Engineer: The target is TusB, a sulfurtransferase complex subunit from Shewanella: MILHHIQTSATSDNALSTCLRYIQAADSILLADDAINALLYQHLRQQLMQYQVFVLQDDVQARGLQEKIDSLSQVQVTIIDYNEFVAQSLQHSKVITW

The starting antibody Fv is: VH: QVQLQESGPGLVKPSETLSLTCTVSGFSVSDYPWHWVRQAPGKGLEWLGVIKPSGTTTYNTPFTSRLTISVDTSKNQFSLKLSSVTAADTAVYYCARSYKHYFDHWGQGTLVTVSS VL: EIVLTQSPDFQSVTPKEKVTITCRASQSVYKELHWYQQKPDQSPKLLIKHASTLVSGIPSRFSGSGSGTDFTLTINSLEAEDAATYYCQQLLNFRATFGQGTKLEIK

Where do they meet?

Analyst: Every structure and binding outcome here is computed, not measured. Numbering is sequential along each chain; antibody residues carry VH or VL, and unprefixed ones are the target's.

The site spans target M49 to F54, I69 to I80, and the helix residues E84 and Q88. CDR-H2 meets M49 and Q50, while CDR-H3 follows the loop leading to V77 and T78. VL F94 rests against Q50, Y51 and Q76, and VL Y30 covers the patch around F54 and I80.

Engineer: What does VH Y32Q/VL E32H/VL F94Y do?

Analyst: It scores far below the start, which remains the working design. Originally VH Y32 touches Q74, VL E32 touches T78, and VL F94 sits by Y51. The mutant has no reliable modelled placement, so its contacts cannot explain the loss.

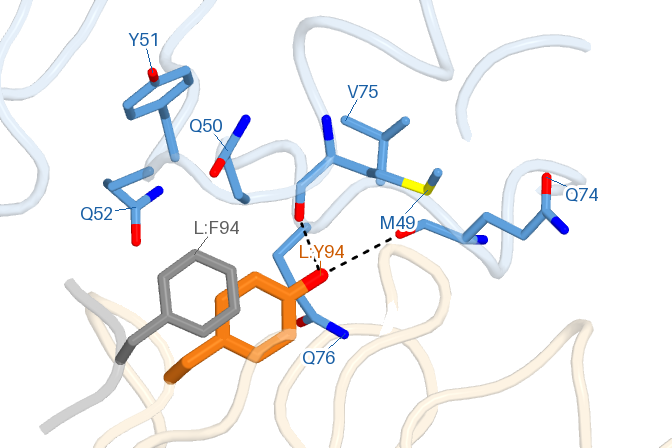
VL F94Y, with the old side chain gray, the new one orange, and target residues including Q50, Y51 and Q76 blue. Only one of the repeated predictions is pictured each time, with dashes for its possible hydrogen bonds; the text goes by what most predictions agree on, which may be fewer bonds.

Engineer: And VH P33I/K100R?

Analyst: Predicted affinity increases, and this becomes the working design. VH I33 reaches M49, where proline makes no steady contact. At VH 100, lysine hydrogen-bonds to the backbone of D70 and L72; arginine instead bonds to the backbone of I69 and V77 and forms a salt bridge with D70. Its broad, donor-rich guanidinium group probably suits this loop, though either mutation could supply the gain.

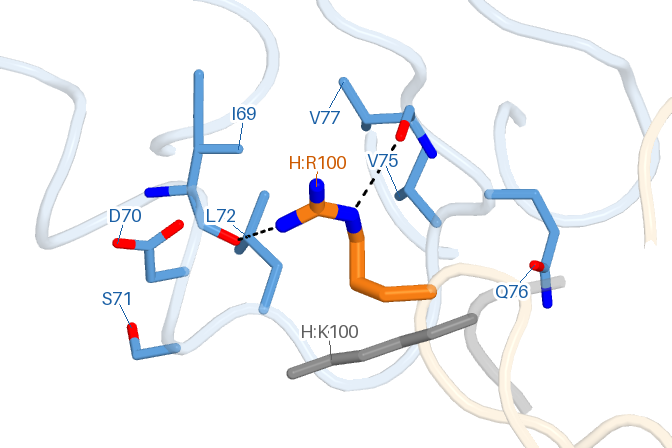
VH K100R with target I69, D70, L72 and V77.

Engineer: How about VH P53I/R100S?

Analyst: That is a predicted loss. VH I53 keeps the M49 contact and adds Q50, but VH S100 trades arginine's bonds to I69, D70 and V77 for a backbone hydrogen bond to Q76. Serine is probably too short to span the loop.

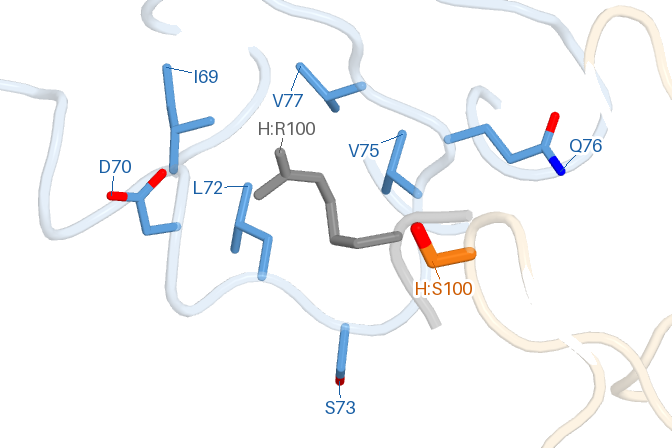
VH R100S with target I69, D70, Q76 and V77.

Engineer: What happens with VH T58N/H101N?

Analyst: It scores above the working design, and both mutations carry forward. VH 58 has no steady target contact either way. VH N101 keeps hydrogen bonds to Q76 and T78 while giving up histidine's bonds to the target backbone. Nearby, VH Y99 shifts from S73 to V75 and the L72 backbone, so the smaller residue may let CDR-H3 settle differently.

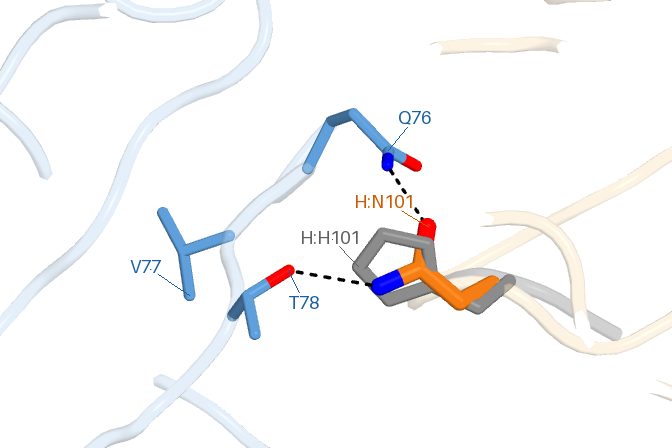
VH H101N with target Q76, V77 and T78.

Engineer: And VH R100Q/VH N101H/VL Y30F?

Analyst: Predicted affinity decreases. VH Q100 bonds to the L72 backbone but lacks arginine's D70 salt bridge and packing against I69 and V75. VH H101 still bonds to Q76 and T78. VL F30 keeps the ring contacts but, without a hydroxyl, loses the Q88 hydrogen bond. Removing arginine is a plausible cause, though it is not isolated.

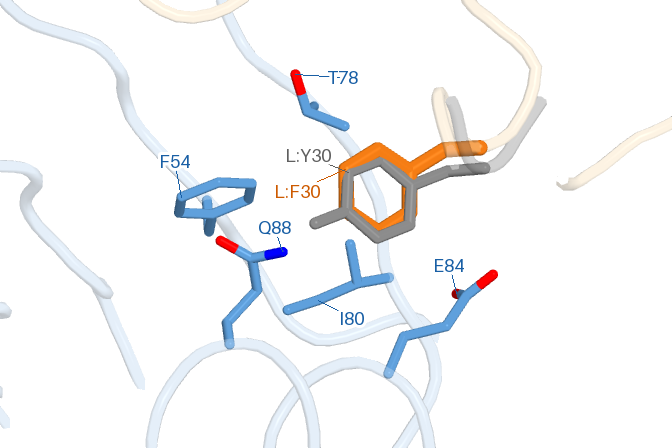
VL Y30F with target F54, I80 and Q88.

Engineer: What about VH S98Q/VL L91N?

Analyst: It scores below the working design. Neither old residue has a steady contact there, and both new ones hydrogen-bond to Q76, VL N91 through its backbone. However, VH I33 leaves Q76, and VH Y99 loses L72 and V75. The new polar contacts may displace more useful ones.

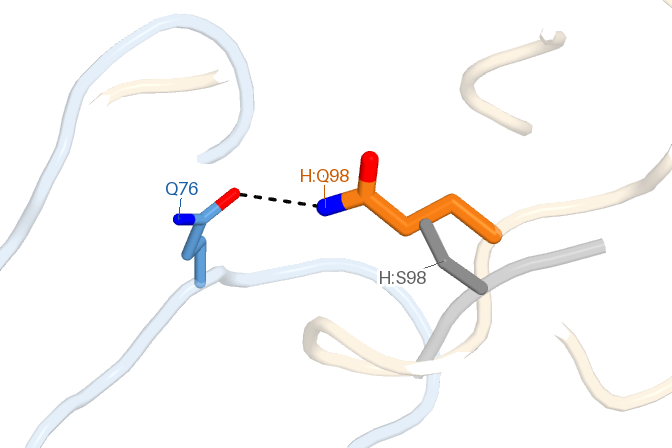
VH S98Q with target Q76.

Engineer: How does VH R100Q/VL A96G fare?

Analyst: It brings a predicted loss. Glutamine again offers only a bond to the L72 backbone, replacing contacts with I69, D70, V75 and Q76. VL 96 makes no steady contact before or after, which points toward VH 100, although glycine could also loosen CDR-L3.

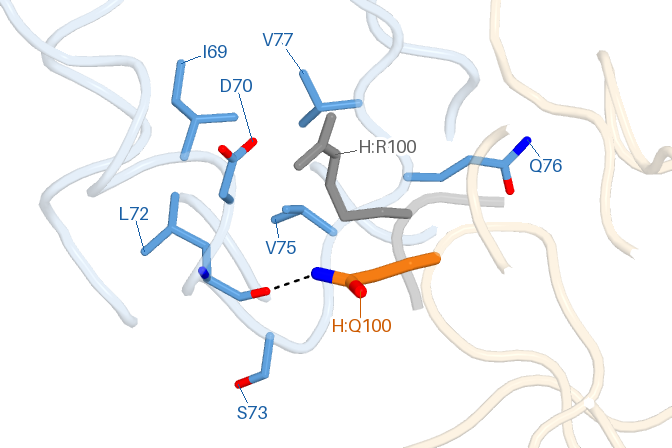
VH R100Q with target I69, D70, L72 and V75.

Engineer: And VH I33P/R100K, restoring the starting residues?

Analyst: Predicted affinity decreases sharply. VH P33 gives up the packing against M49 and Q76, and VH K100 holds only the D70 backbone. Lysine keeps the positive charge, so the pair's value probably lies in arginine's shape and hydrogen bonding, isoleucine's nonpolar surface, or both.

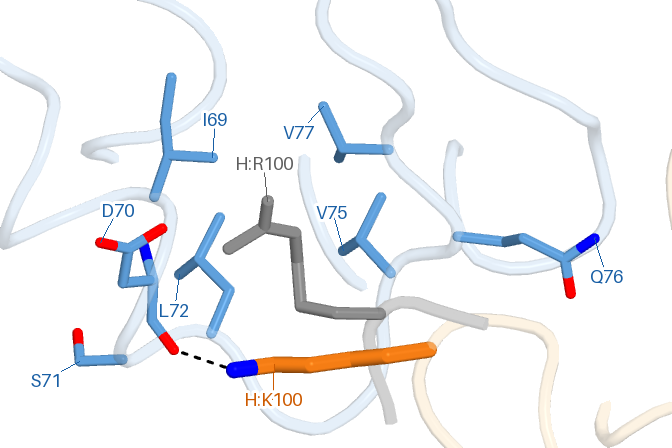
VH R100K with target I69, D70 and V75.

Engineer: What comes of VH K52R/VH Y99D/VL N93F?

Analyst: A predicted gain, and all three join the working design. VH R52 keeps lysine's Q50 contacts and also bonds to the A25 backbone. VH D99 exchanges tyrosine's contacts with I69, L72 and V75 for S73 and a bond to the Q74 backbone. VL F93 retains its backbone bond to Q52 and lays its ring against Q52 and F54.

Meanwhile, VH R100 loses its salt bridge but gains bonds to the D70 and L72 backbone. Both the backbone bonding and the aromatic packing may help, but their shares cannot be separated.

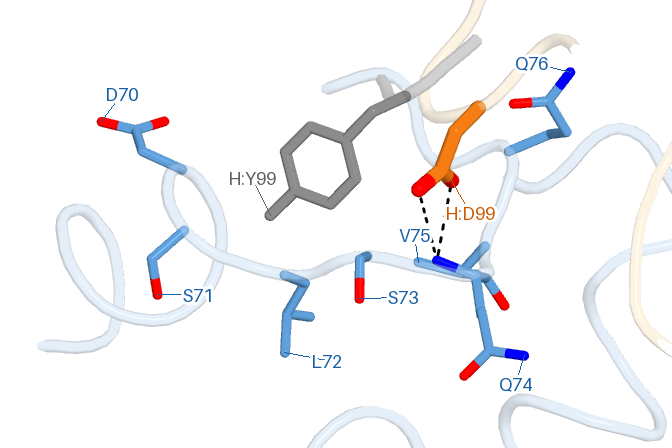
VH Y99D with target L72, S73, Q74 and V75.

Engineer: How about VH P53Q/VL E32W?

Analyst: It scores far below the working design. VH P53 fits against M49 and Q50, whereas glutamine only grazes Q46 and Q50. VL W32 still touches T78 but loses glutamate's hydrogen bond to it, and VL Y30 comes off F54. Tryptophan's bulk may disturb that neighbouring patch.

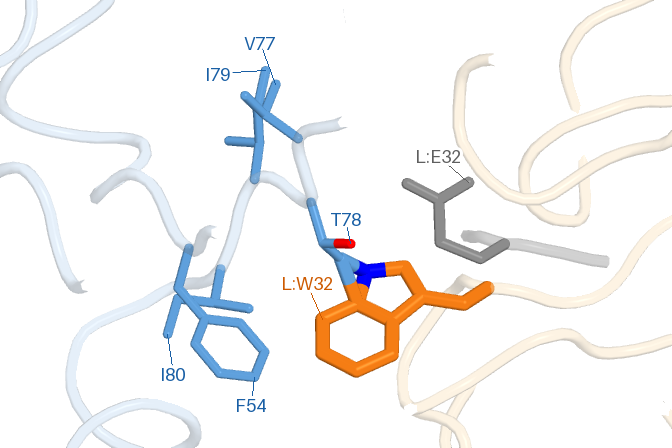
VL E32W with target F54, T78 and I80.

Engineer: And VH S54T/VL F94N?

Analyst: The predicted loss is large. VH T54 loses serine's hydrogen bonds to Q50. VL N94 bonds to the Q50 backbone but gives up the ring's packing against Q50, Y51 and Q76, and VH R52 loses its bonds to A25 and Q50. Together, the mutations seem to unsettle the fit around Q50.

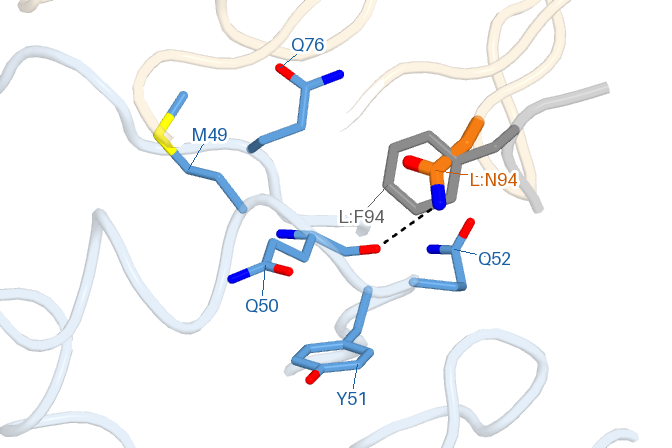
VL F94N with target Q50, Y51 and Q76.

Engineer: What does VH D99N/VL Y30G/VL L92V do?

Analyst: Predicted affinity decreases. VH N99 bonds to the backbone of V75 instead of Q74, and VL 92 stays marginal. VL G30 offers a backbone bond to E84 where tyrosine covers F54, T78, I80 and E84. Uncovering that partly hydrophobic patch is the likeliest cost.

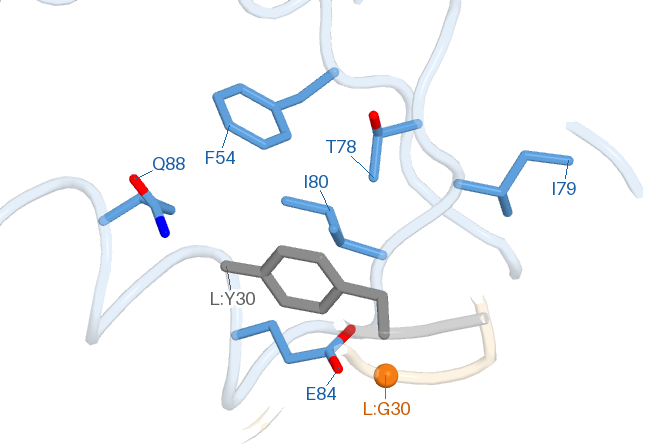
VL Y30G with target F54, T78, I80 and E84.

Engineer: What about VH N101Y/VL L92N?

Analyst: That gives a large predicted loss. Both old residues only skim the target in the working design, as does the new VL N92. VH Y101 presses against V77 and bonds to its backbone, while VL E32 loses its hold on T78. The large ring may crowd this strand, though the contacts hardly explain so big a drop.

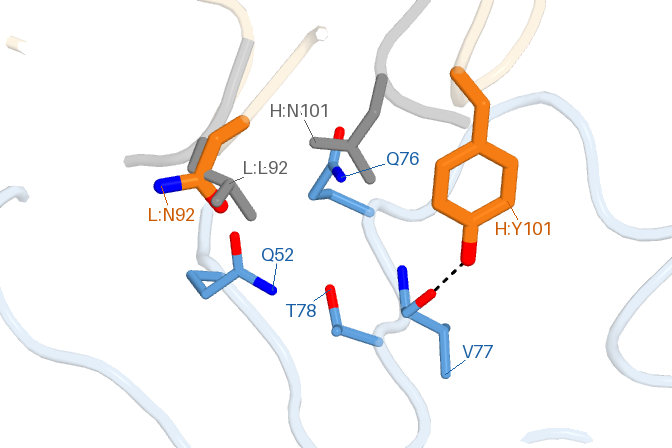
VH N101Y/VL L92N with target Q52, Q76, V77 and T78.

Engineer: And VL Y30H/F94V?

Analyst: This design scores far below the working one. VL H30 keeps T78 and I80 and hydrogen-bonds to E84, but loses F54 and Q88. VL V94 merely brushes Y51 and Q52, without phenylalanine's packing. Both replacements are smaller and probably cover their patches less well.

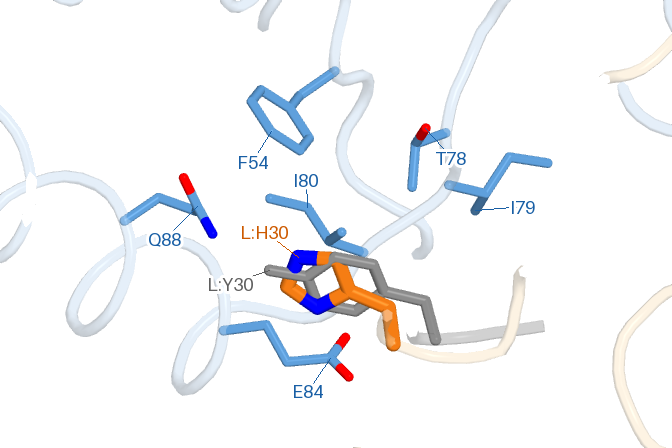
VL Y30H with target F54, I80, E84 and Q88.

Engineer: How does VH P53L/VH N101L/VL F94M fare?

Analyst: It scores about level, so the working design stays. VH L53 keeps M49 but not Q50, while VH L101 gains packing and a backbone bond with Q76. VL M94 touches Q50 and Q76 only lightly. Gains and losses may cancel, or these nonpolar replacements may each be tolerable.

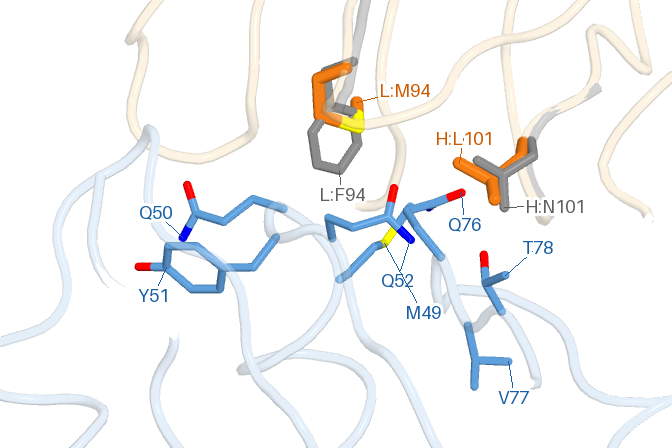
VH N101L/VL F94M with target Q50, Y51 and Q76.

Engineer: And VH Y32N/VH S54D/VL Y30F?

Analyst: Predicted affinity is essentially unchanged, and the mutations are not kept. VH N32 replaces packing against Q74 with a hydrogen bond. VH D54 keeps its backbone bond to Q50, with packing in place of serine's side-chain bond. VL F30 covers tyrosine's patch without bonding to Q88, suggesting that the ring matters more than the hydroxyl.

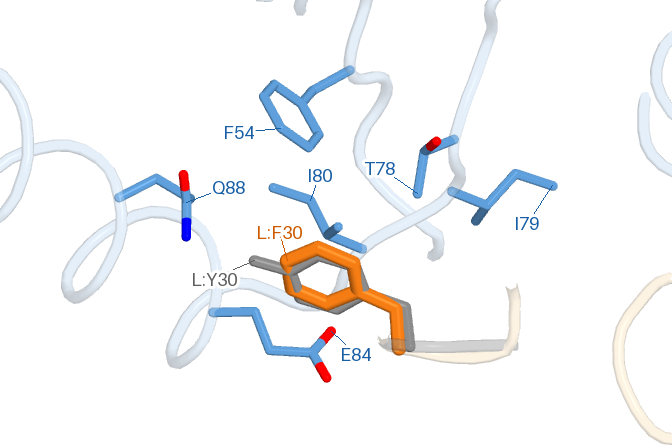
VL Y30F with target F54, T78, I80 and Q88.

Engineer: Which design is best overall?

Analyst: The one carrying VH P33I/K52R/T58N/Y99D/K100R/H101N and VL N93F, which scores far above the start: VH: QVQLQESGPGLVKPSETLSLTCTVSGFSVSDYIWHWVRQAPGKGLEWLGVIRPSGTTNYNTPFTSRLTISVDTSKNQFSLKLSSVTAADTAVYYCARSDRNYFDHWGQGTLVTVSS VL: EIVLTQSPDFQSVTPKEKVTITCRASQSVYKELHWYQQKPDQSPKLLIKHASTLVSGIPSRFSGSGSGTDFTLTINSLEAEDAATYYCQQLLFFRATFGQGTKLEIK

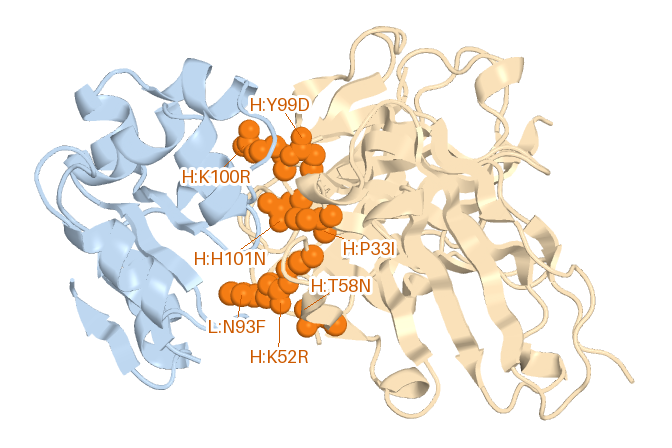
The final complex, with TusB pale blue, the Fv pale orange, and side chains that differ from the start as orange spheres.

Engineer: What does this target want from a binder?

Analyst: The mutations come in groups, so preferences at single positions are inferences. The predictions favor arginine at VH 100, reaching the backbone of I69, D70 and L72, together with nonpolar VH I33 against M49. They favor a six-membered aromatic ring at VL 30 over F54 and I80, and a sizeable hydrophobic residue at VL 94 beside Y51. VH R52, VH D99 and VL F93 are favored as a set. Nonpolar VH 53, hydrogen bonding from VH 54 to Q50, and VL E32 against T78 complete the interface.

They disfavor designs that replace VH R100 with serine, glutamine or lysine, put glycine or histidine at VL 30, shrink VL 94 to valine or asparagine, or bring tryptophan to VL 32 or tyrosine to VH 101. Extra hydrogen bonds to Q76 bring no predicted gain when neighbouring packing is lost.